A phenylalanine lies exposed on a helix of the target, a DUF4262 domain-containing protein from Paenibacillus. A 63-residue minibinder is modelled against that helix and the neighbouring loops.

Target sequence: MTMNREERKKAMKMATAIAEMGWRADIVPASEYDGIHANYHTHGLQENFGHIDFQVVLPIDPSKTHAVMFQIIENIKEGKVYEEGKLYDDIIPMPMGFKVFKECGRDVLRLLIPDGQGRHPDDPQCEPFFRLQLDDYPFDS

Starting binder sequence: MDFEKSDKIIEKNKKAKQLVLYAFYGAIMGPEKGKKAVIEKLGEKEYKINYDFLKKNGFDIDN

Folding the sequences together gives this model.
Amino acid sequence: MTMNREERKKAMKMATAIAEMGWRADIVPASEYDGIHANYHTHGLQENFGHIDFQVVLPIDPSKTHAVMFQIIENIKEGKVYEEGKLYDDIIPMPMGFKVFKECGRDVLRLLIPDGQGRHPDDPQCEPFFRLQLDDYPFDS
Amino acid sequence: MDFEKSDKIIEKNKKAKQLVLYAFYGAIMGPEKGKKAVIEKLGEKEYKINYDFLKKNGFDIDN
């Protein structure tokens, strides 16, 4: 099984960050993916903190999204356990939820962000941009 | 943006971190609601200090 040079370099950088920090985020904006969904996800949380890795697919600015992910991880390090089917307001000042999805042969906890009217993505009246968070990815690279 | 550098900045400055988190909130709720909420949280003085700090460090906190 052989990876090319860029794949090996990325894998080594990921392993180094996990060894030093206990986690690493992979940040792929919508423009570098499908133009519709971002793919921001963590590695290392299960191994180092006993918490399922999570992802954000709403294509909000990468730097803002990364700060949200950082806050979630700080909360996890302090003993928080995020679960599907519950709402949490301890990350930003609005309640957000999570749902489990299968990504690349592993479970991930996807952050679900309500629209500006507080409607969650499973509400048929939620704005279309926010409802995209429930899409499955048929091709997971 | 270099996320390792930005992580170190917001790790060391929790008020700046809150400003970025509220900028995310503002991307959802609108920039005026986001700014109002973070000013209520931090106060106007700390908002201005940390806004300037983040802009100088290359953060995109305007919506």

Every structure here is computed, and every binding outcome is inferred from those models rather than measured. Each trial mutates the parent, the best binder so far.

## Trial 1: position 28

The mutation is phenylalanine in place of Ile28, which rests on target Met94, Ile113 and Phe130 from binder helix 2. It is likely a large setback for predicted binding. The binder can no longer be placed reliably, perhaps because the ring is too bulky for this hydrophobic patch.

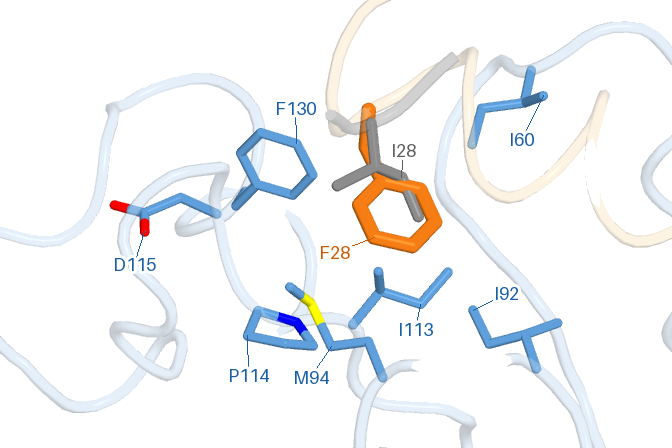
Phenylalanine in place of Ile28 near target Met94, Ile113 and Phe130, with the old side chain gray, the new one orange and target residues blue. These views use one predicted model apiece and draw its polar contacts as dashes; a bond that most other predictions lack is treated as absent in the text.

## Trial 2: position 25

Leucine goes in place of Tyr25, a helix 2 residue lying against target Pro93 and Met94. Predicted consequence: greatly weakened binding. Leucine reaches both partners, but binder Met29 leaves target Gly116, and binder Asp60 loses its salt bridge to target Lys64. A flat ring may seat better on the proline.

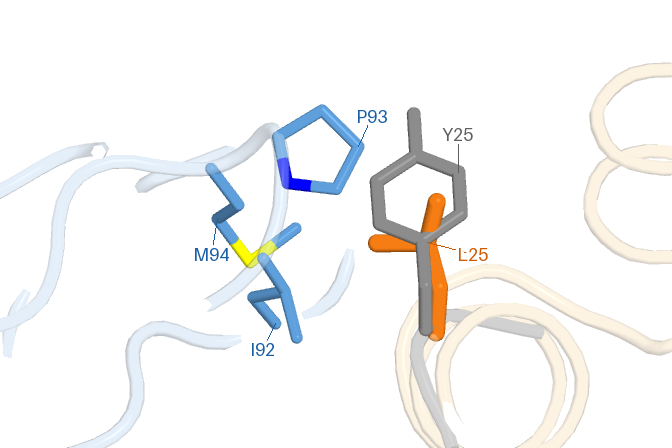
Leucine in place of Tyr25, with target Ile92, Pro93 and Met94.

## Trial 3: position 20

This trial puts alanine in place of Val20, which meets target Ala67 from helix 2. Bearing this substitution, the binder is predicted to bind less strongly. Alanine only grazes target Lys64 and Ala67, and is probably too short to fill the gap between the helices.

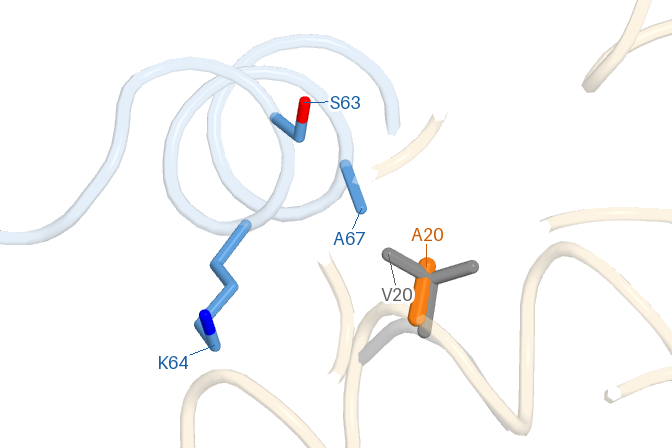
Alanine in place of Val20, with target Ser63, Lys64 and Ala67.

## Trial 4: positions 9 and 10

Helix 1 takes valine in place of Ile9, which has no consistent target contact, and phenylalanine in place of Ile10, which touches target Ala67 and Phe70. Introduced together, they give a predicted affinity that is improved, and this design becomes the parent.

Binder Val9 stays off the interface, Phe10 keeps both partners, and Tyr25 now reaches target Ile92. Aromatic packing against target Phe70 is a plausible cause, though neither mutation is tested alone.

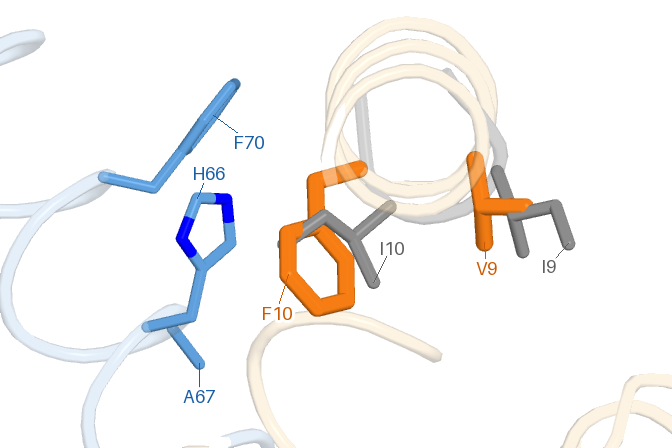
Phenylalanine in place of Ile10 and valine in place of Ile9, with target His66, Ala67 and Phe70.

## Trial 5: position 28

Serine goes in place of Ile28, the partner of target Met94, Ile113 and Phe130. By prediction, this is a major setback. Serine keeps only Phe130, and new binder contacts with target Lys64 do not compensate. Taken with trial 1, this suggests the patch needs a hydrophobic side chain of about isoleucine's size.

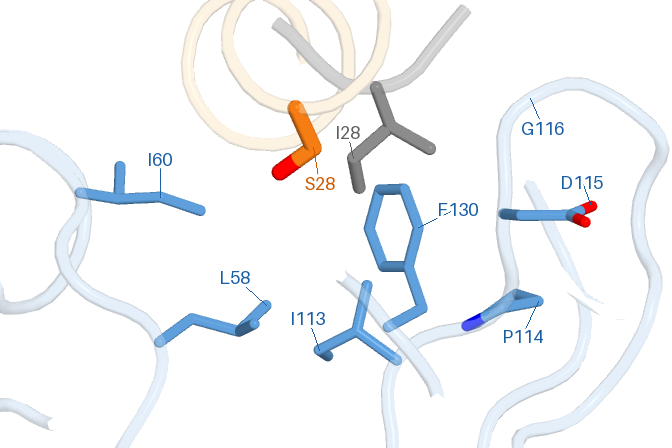
Serine in place of Ile28, with target Ile60, Ile113 and Phe130.

## Trial 6: positions 4 and 23

The mutations are tyrosine in place of Glu4 (helix 1), which skims target Arg24, and aspartate in place of Ala23 (helix 2), which sits against target Lys64. Computed consequence: much weaker binding.

Tyrosine meets target Ala17 and hydrogen-bonds to Glu20, while aspartate forms a salt bridge with Lys64. However, binder Leu21 loses target Ala67, and binder Tyr25 loses target Ile92. The polar gains may cost hydrophobic packing, but either mutation could be responsible.

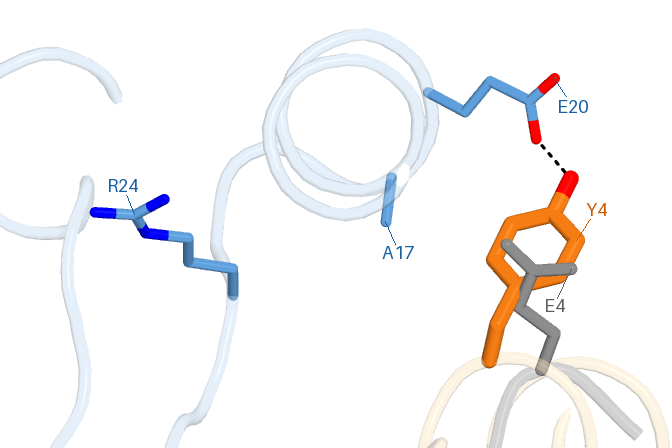
Tyrosine in place of Glu4, with target Ala17, Glu20 and Arg24.

## Trial 7: positions 3 and 25

This trial pairs tryptophan in place of Phe3, a helix 1 contact of target Ile27, Pro62 and His66, with glutamine in place of Tyr25, which covers target Ile92, Pro93 and Met94. Bearing both, the binder is expected to bind far less strongly.

Tryptophan trades target Pro62 for Trp23 and Ala25, while glutamine hardly engages the loop that tyrosine covered. Loss of that ring would fit trial 2, although tryptophan's effect cannot be separated.

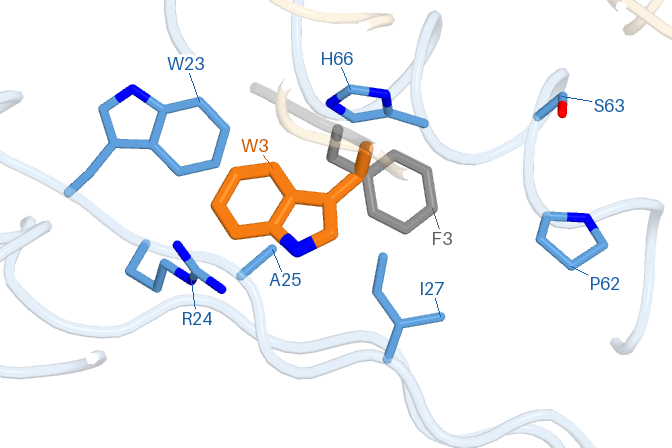
Tryptophan in place of Phe3, with target Trp23, Ala25, Ile27 and His66.

## Trial 8: position 17

Threonine goes in place of Lys17 on helix 2. The lysine leans on target Phe70, hydrogen-bonds to Gln71 and forms a salt bridge with Glu74. Introduced into the binder, threonine gives a modelled affinity that is roughly conserved, and the parent stays.

Threonine retains only Phe70. Binder Gln18 now hydrogen-bonds to target Gln71 and binder Lys14 reaches target Phe70, which may offset the losses.

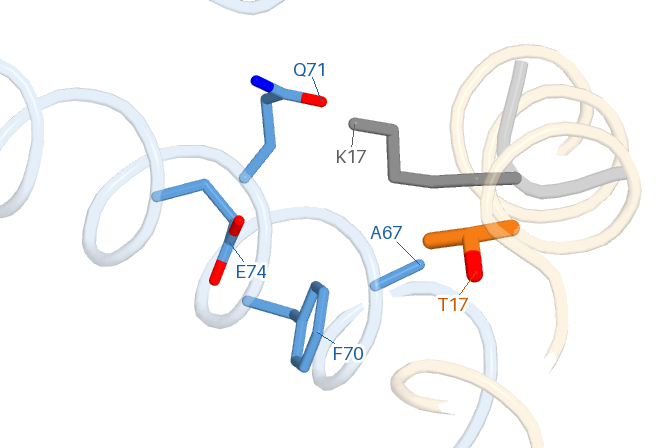
Threonine in place of Lys17, with target Phe70, Gln71 and Glu74.

## Trial 9: positions 24 and 28

Helix 2 takes lysine in place of Phe24 and leucine in place of Ile28. The phenylalanine nestles among target Ile60, Lys64, Thr65, Val68, Ile92 and Ile113, and the isoleucine covers the adjoining patch. The pair is likely a severe setback for predicted binding.

No dependable binding mode emerges. Burying a charge in a mostly hydrophobic pocket is a probable cause, but leucine may contribute.

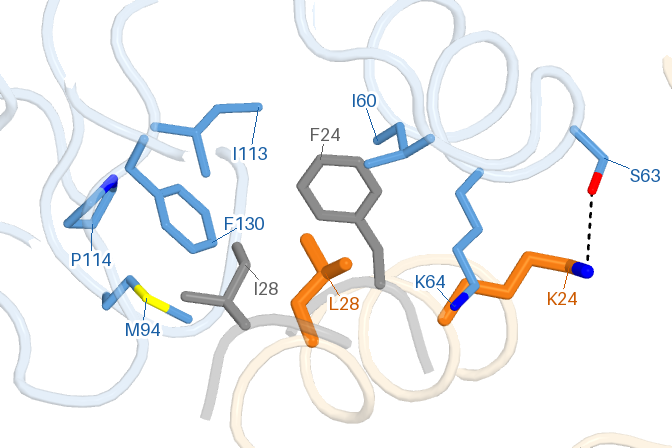
Lysine in place of Phe24 and leucine in place of Ile28, with target Ile60, Lys64, Met94 and Ile113.

## Trial 10: position 11

The mutation is alanine in place of Glu11, which lies against target Phe70 from helix 1. Predicted consequence: essentially preserved binding, so the parent is kept. Alanine only brushes the ring, suggesting that glutamate's contact brings little net benefit.

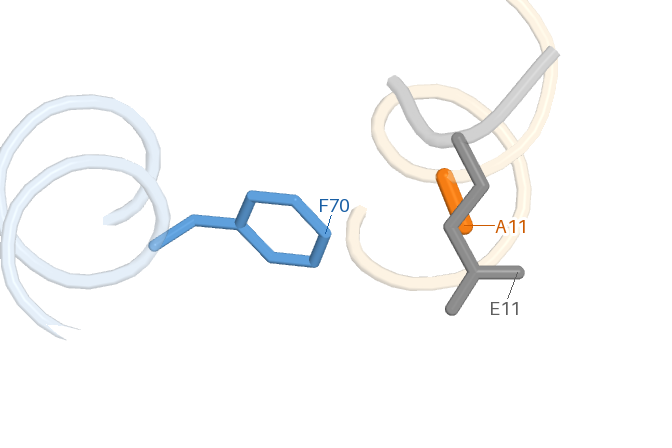
Alanine in place of Glu11, with target Phe70.

## Trial 11: position 11

Lysine now goes in place of Glu11, beside target Phe70. Bearing this substitution, the binder is predicted to bind more strongly, and it becomes the parent.

Lysine spans target Met21 and Phe70. Binder Phe3, Phe10 and Val20 also gain target Ala25, His66 and Lys64, respectively, while binder Asp7 leaves Phe70. Since alanine also removes the negative charge without benefit, the gain probably involves lysine's long aliphatic stem.

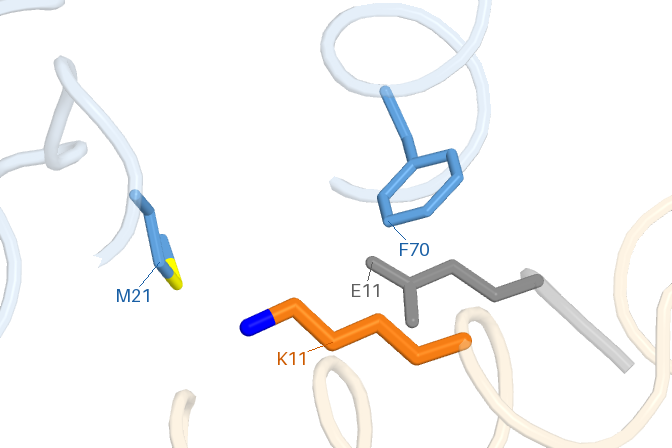
Lysine in place of Glu11, with target Met21 and Phe70.

## Trial 12: positions 3 and 23

The mutations are aspartate in place of Phe3, which touches target Trp23, Ala25, Ile27 and His66, and proline in place of Ala23, next to target Lys64. Introduced together, they give a predicted affinity that is badly compromised.

The model finds no convincing placement for the binder. Aspartate may be too polar for this patch, and proline may distort helix 2.

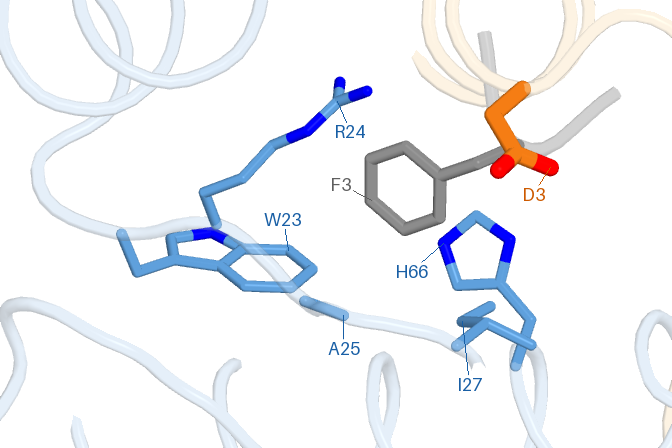
Aspartate in place of Phe3, overlaid on the parent's pose, with target Trp23, Ala25, Ile27 and His66.

## Trial 13: positions 7 and 10

Helix 1 takes serine in place of Asp7, which contacts target Met21 and His66, and glutamine in place of Phe10, which covers target His66, Ala67 and Phe70. The pair is computed to be a large setback.

Serine makes only glancing contacts. Glutamine hydrogen-bonds to His66 and keeps Ala67 but loses Phe70. Thinner packing at either position could explain the drop.

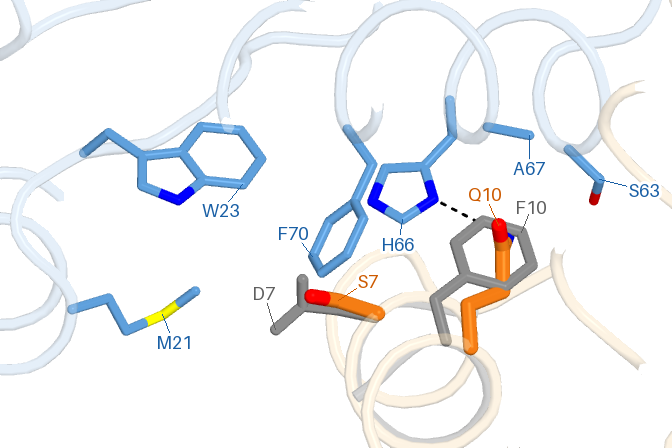
Glutamine in place of Phe10 and serine in place of Asp7, with target Met21, His66, Ala67 and Phe70.

## Trial 14: position 4

Tryptophan goes in place of Glu4, which in this parent rests on target Lys13. Modelled consequence: sharply weakened binding. Tryptophan keeps Lys13 and adds target Ala17, so the contacts do not explain the result. Losing a negative charge near the lysine is one possibility.

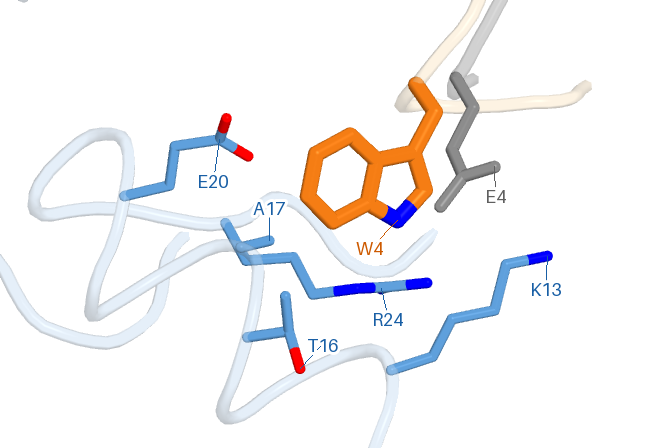
Tryptophan in place of Glu4, with target Lys13, Ala17 and Glu20.

## Trial 15: positions 20 and 21

Helix 2 takes aspartate in place of Val20, which meets target Lys64 and Ala67, and phenylalanine in place of Leu21, which fits among target Ala67, Val68, Gln71 and Ile92. Bearing both, the binder is predicted to bind far less strongly.

Its position on the target becomes uncertain. A partly buried carboxylate, a crowded ring or both may be the cause.

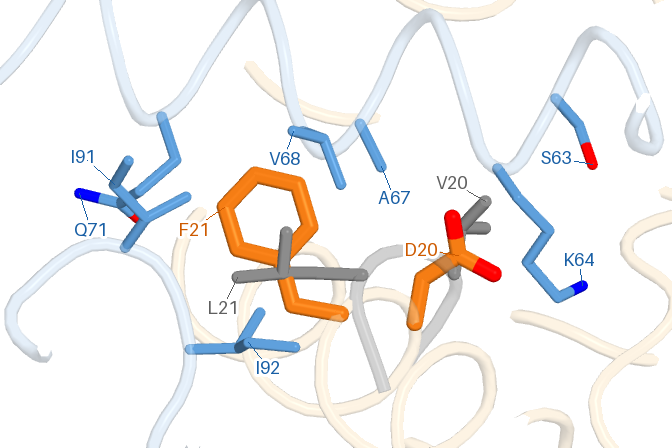
Phenylalanine in place of Leu21 and aspartate in place of Val20, with target Lys64, Ala67, Val68 and Ile92.

## Trial 16: positions 4 and 20

This trial pairs arginine in place of Glu4, beside target Lys13, with glutamate in place of Val20, against target Lys64 and Ala67. Introduced into the binder, they give an expected affinity that is compromised.

Arginine touches target Ala17 instead of Lys13. Glutamate keeps valine's partners and hydrogen-bonds to target Ser63. Repulsion from Lys13 or the cost of desolvating glutamate may outweigh that bond.

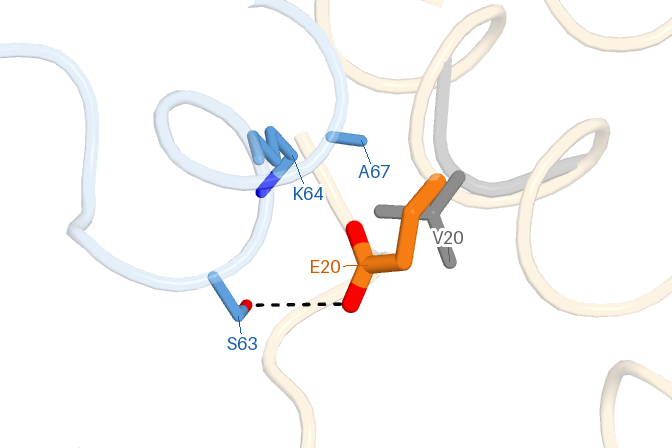
Glutamate in place of Val20, with target Ser63, Lys64 and Ala67.

## The resulting design

The best design comes from trial 11 and is predicted to bind far better than the start. It carries valine in place of Ile9, phenylalanine in place of Ile10 and lysine in place of Glu11, and its interface is modelled with confidence.

Final binder sequence: MDFEKSDKVFKKNKKAKQLVLYAFYGAIMGPEKGKKAVIEKLGEKEYKINYDFLKKNGFDIDN

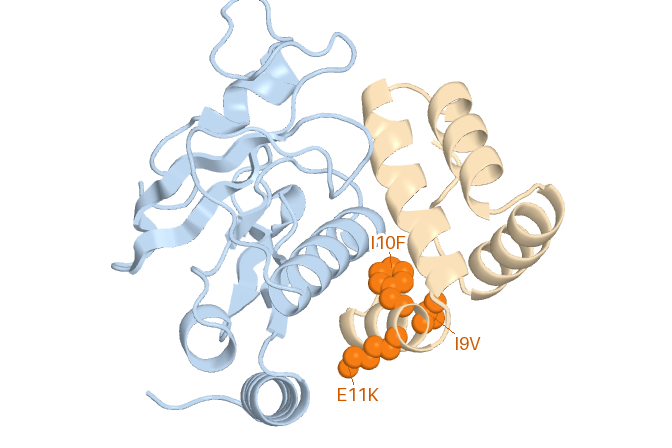
The final complex, with the target pale blue, the binder pale orange and the side chains that differ from the start as orange spheres.

## What the predictions favor

On binder helix 2, the predictions favor a closely fitted hydrophobic face. Single mutations support valine at 20 against target Ala67, an aromatic ring at 25 over target Pro93, and isoleucine at 28 against target Met94, Ile113 and Phe130. Contacts and paired mutations also argue for keeping binder Leu21, a small Ala23 and the pocket-filling Phe24.

On helix 1, they favor lysine at 11 across target Met21 and Phe70, and glutamate at 4. With less direct evidence, they favor phenylalanine at 3 and 10 and aspartate at 7, around target His66. The salt bridge from binder position 17 appears dispensable.

The changes to avoid are charged or polar residues on the hydrophobic face, proline within helix 2, and a much larger or smaller side chain at 28. New hydrogen bonds and salt bridges do not appear to repay lost hydrophobic packing.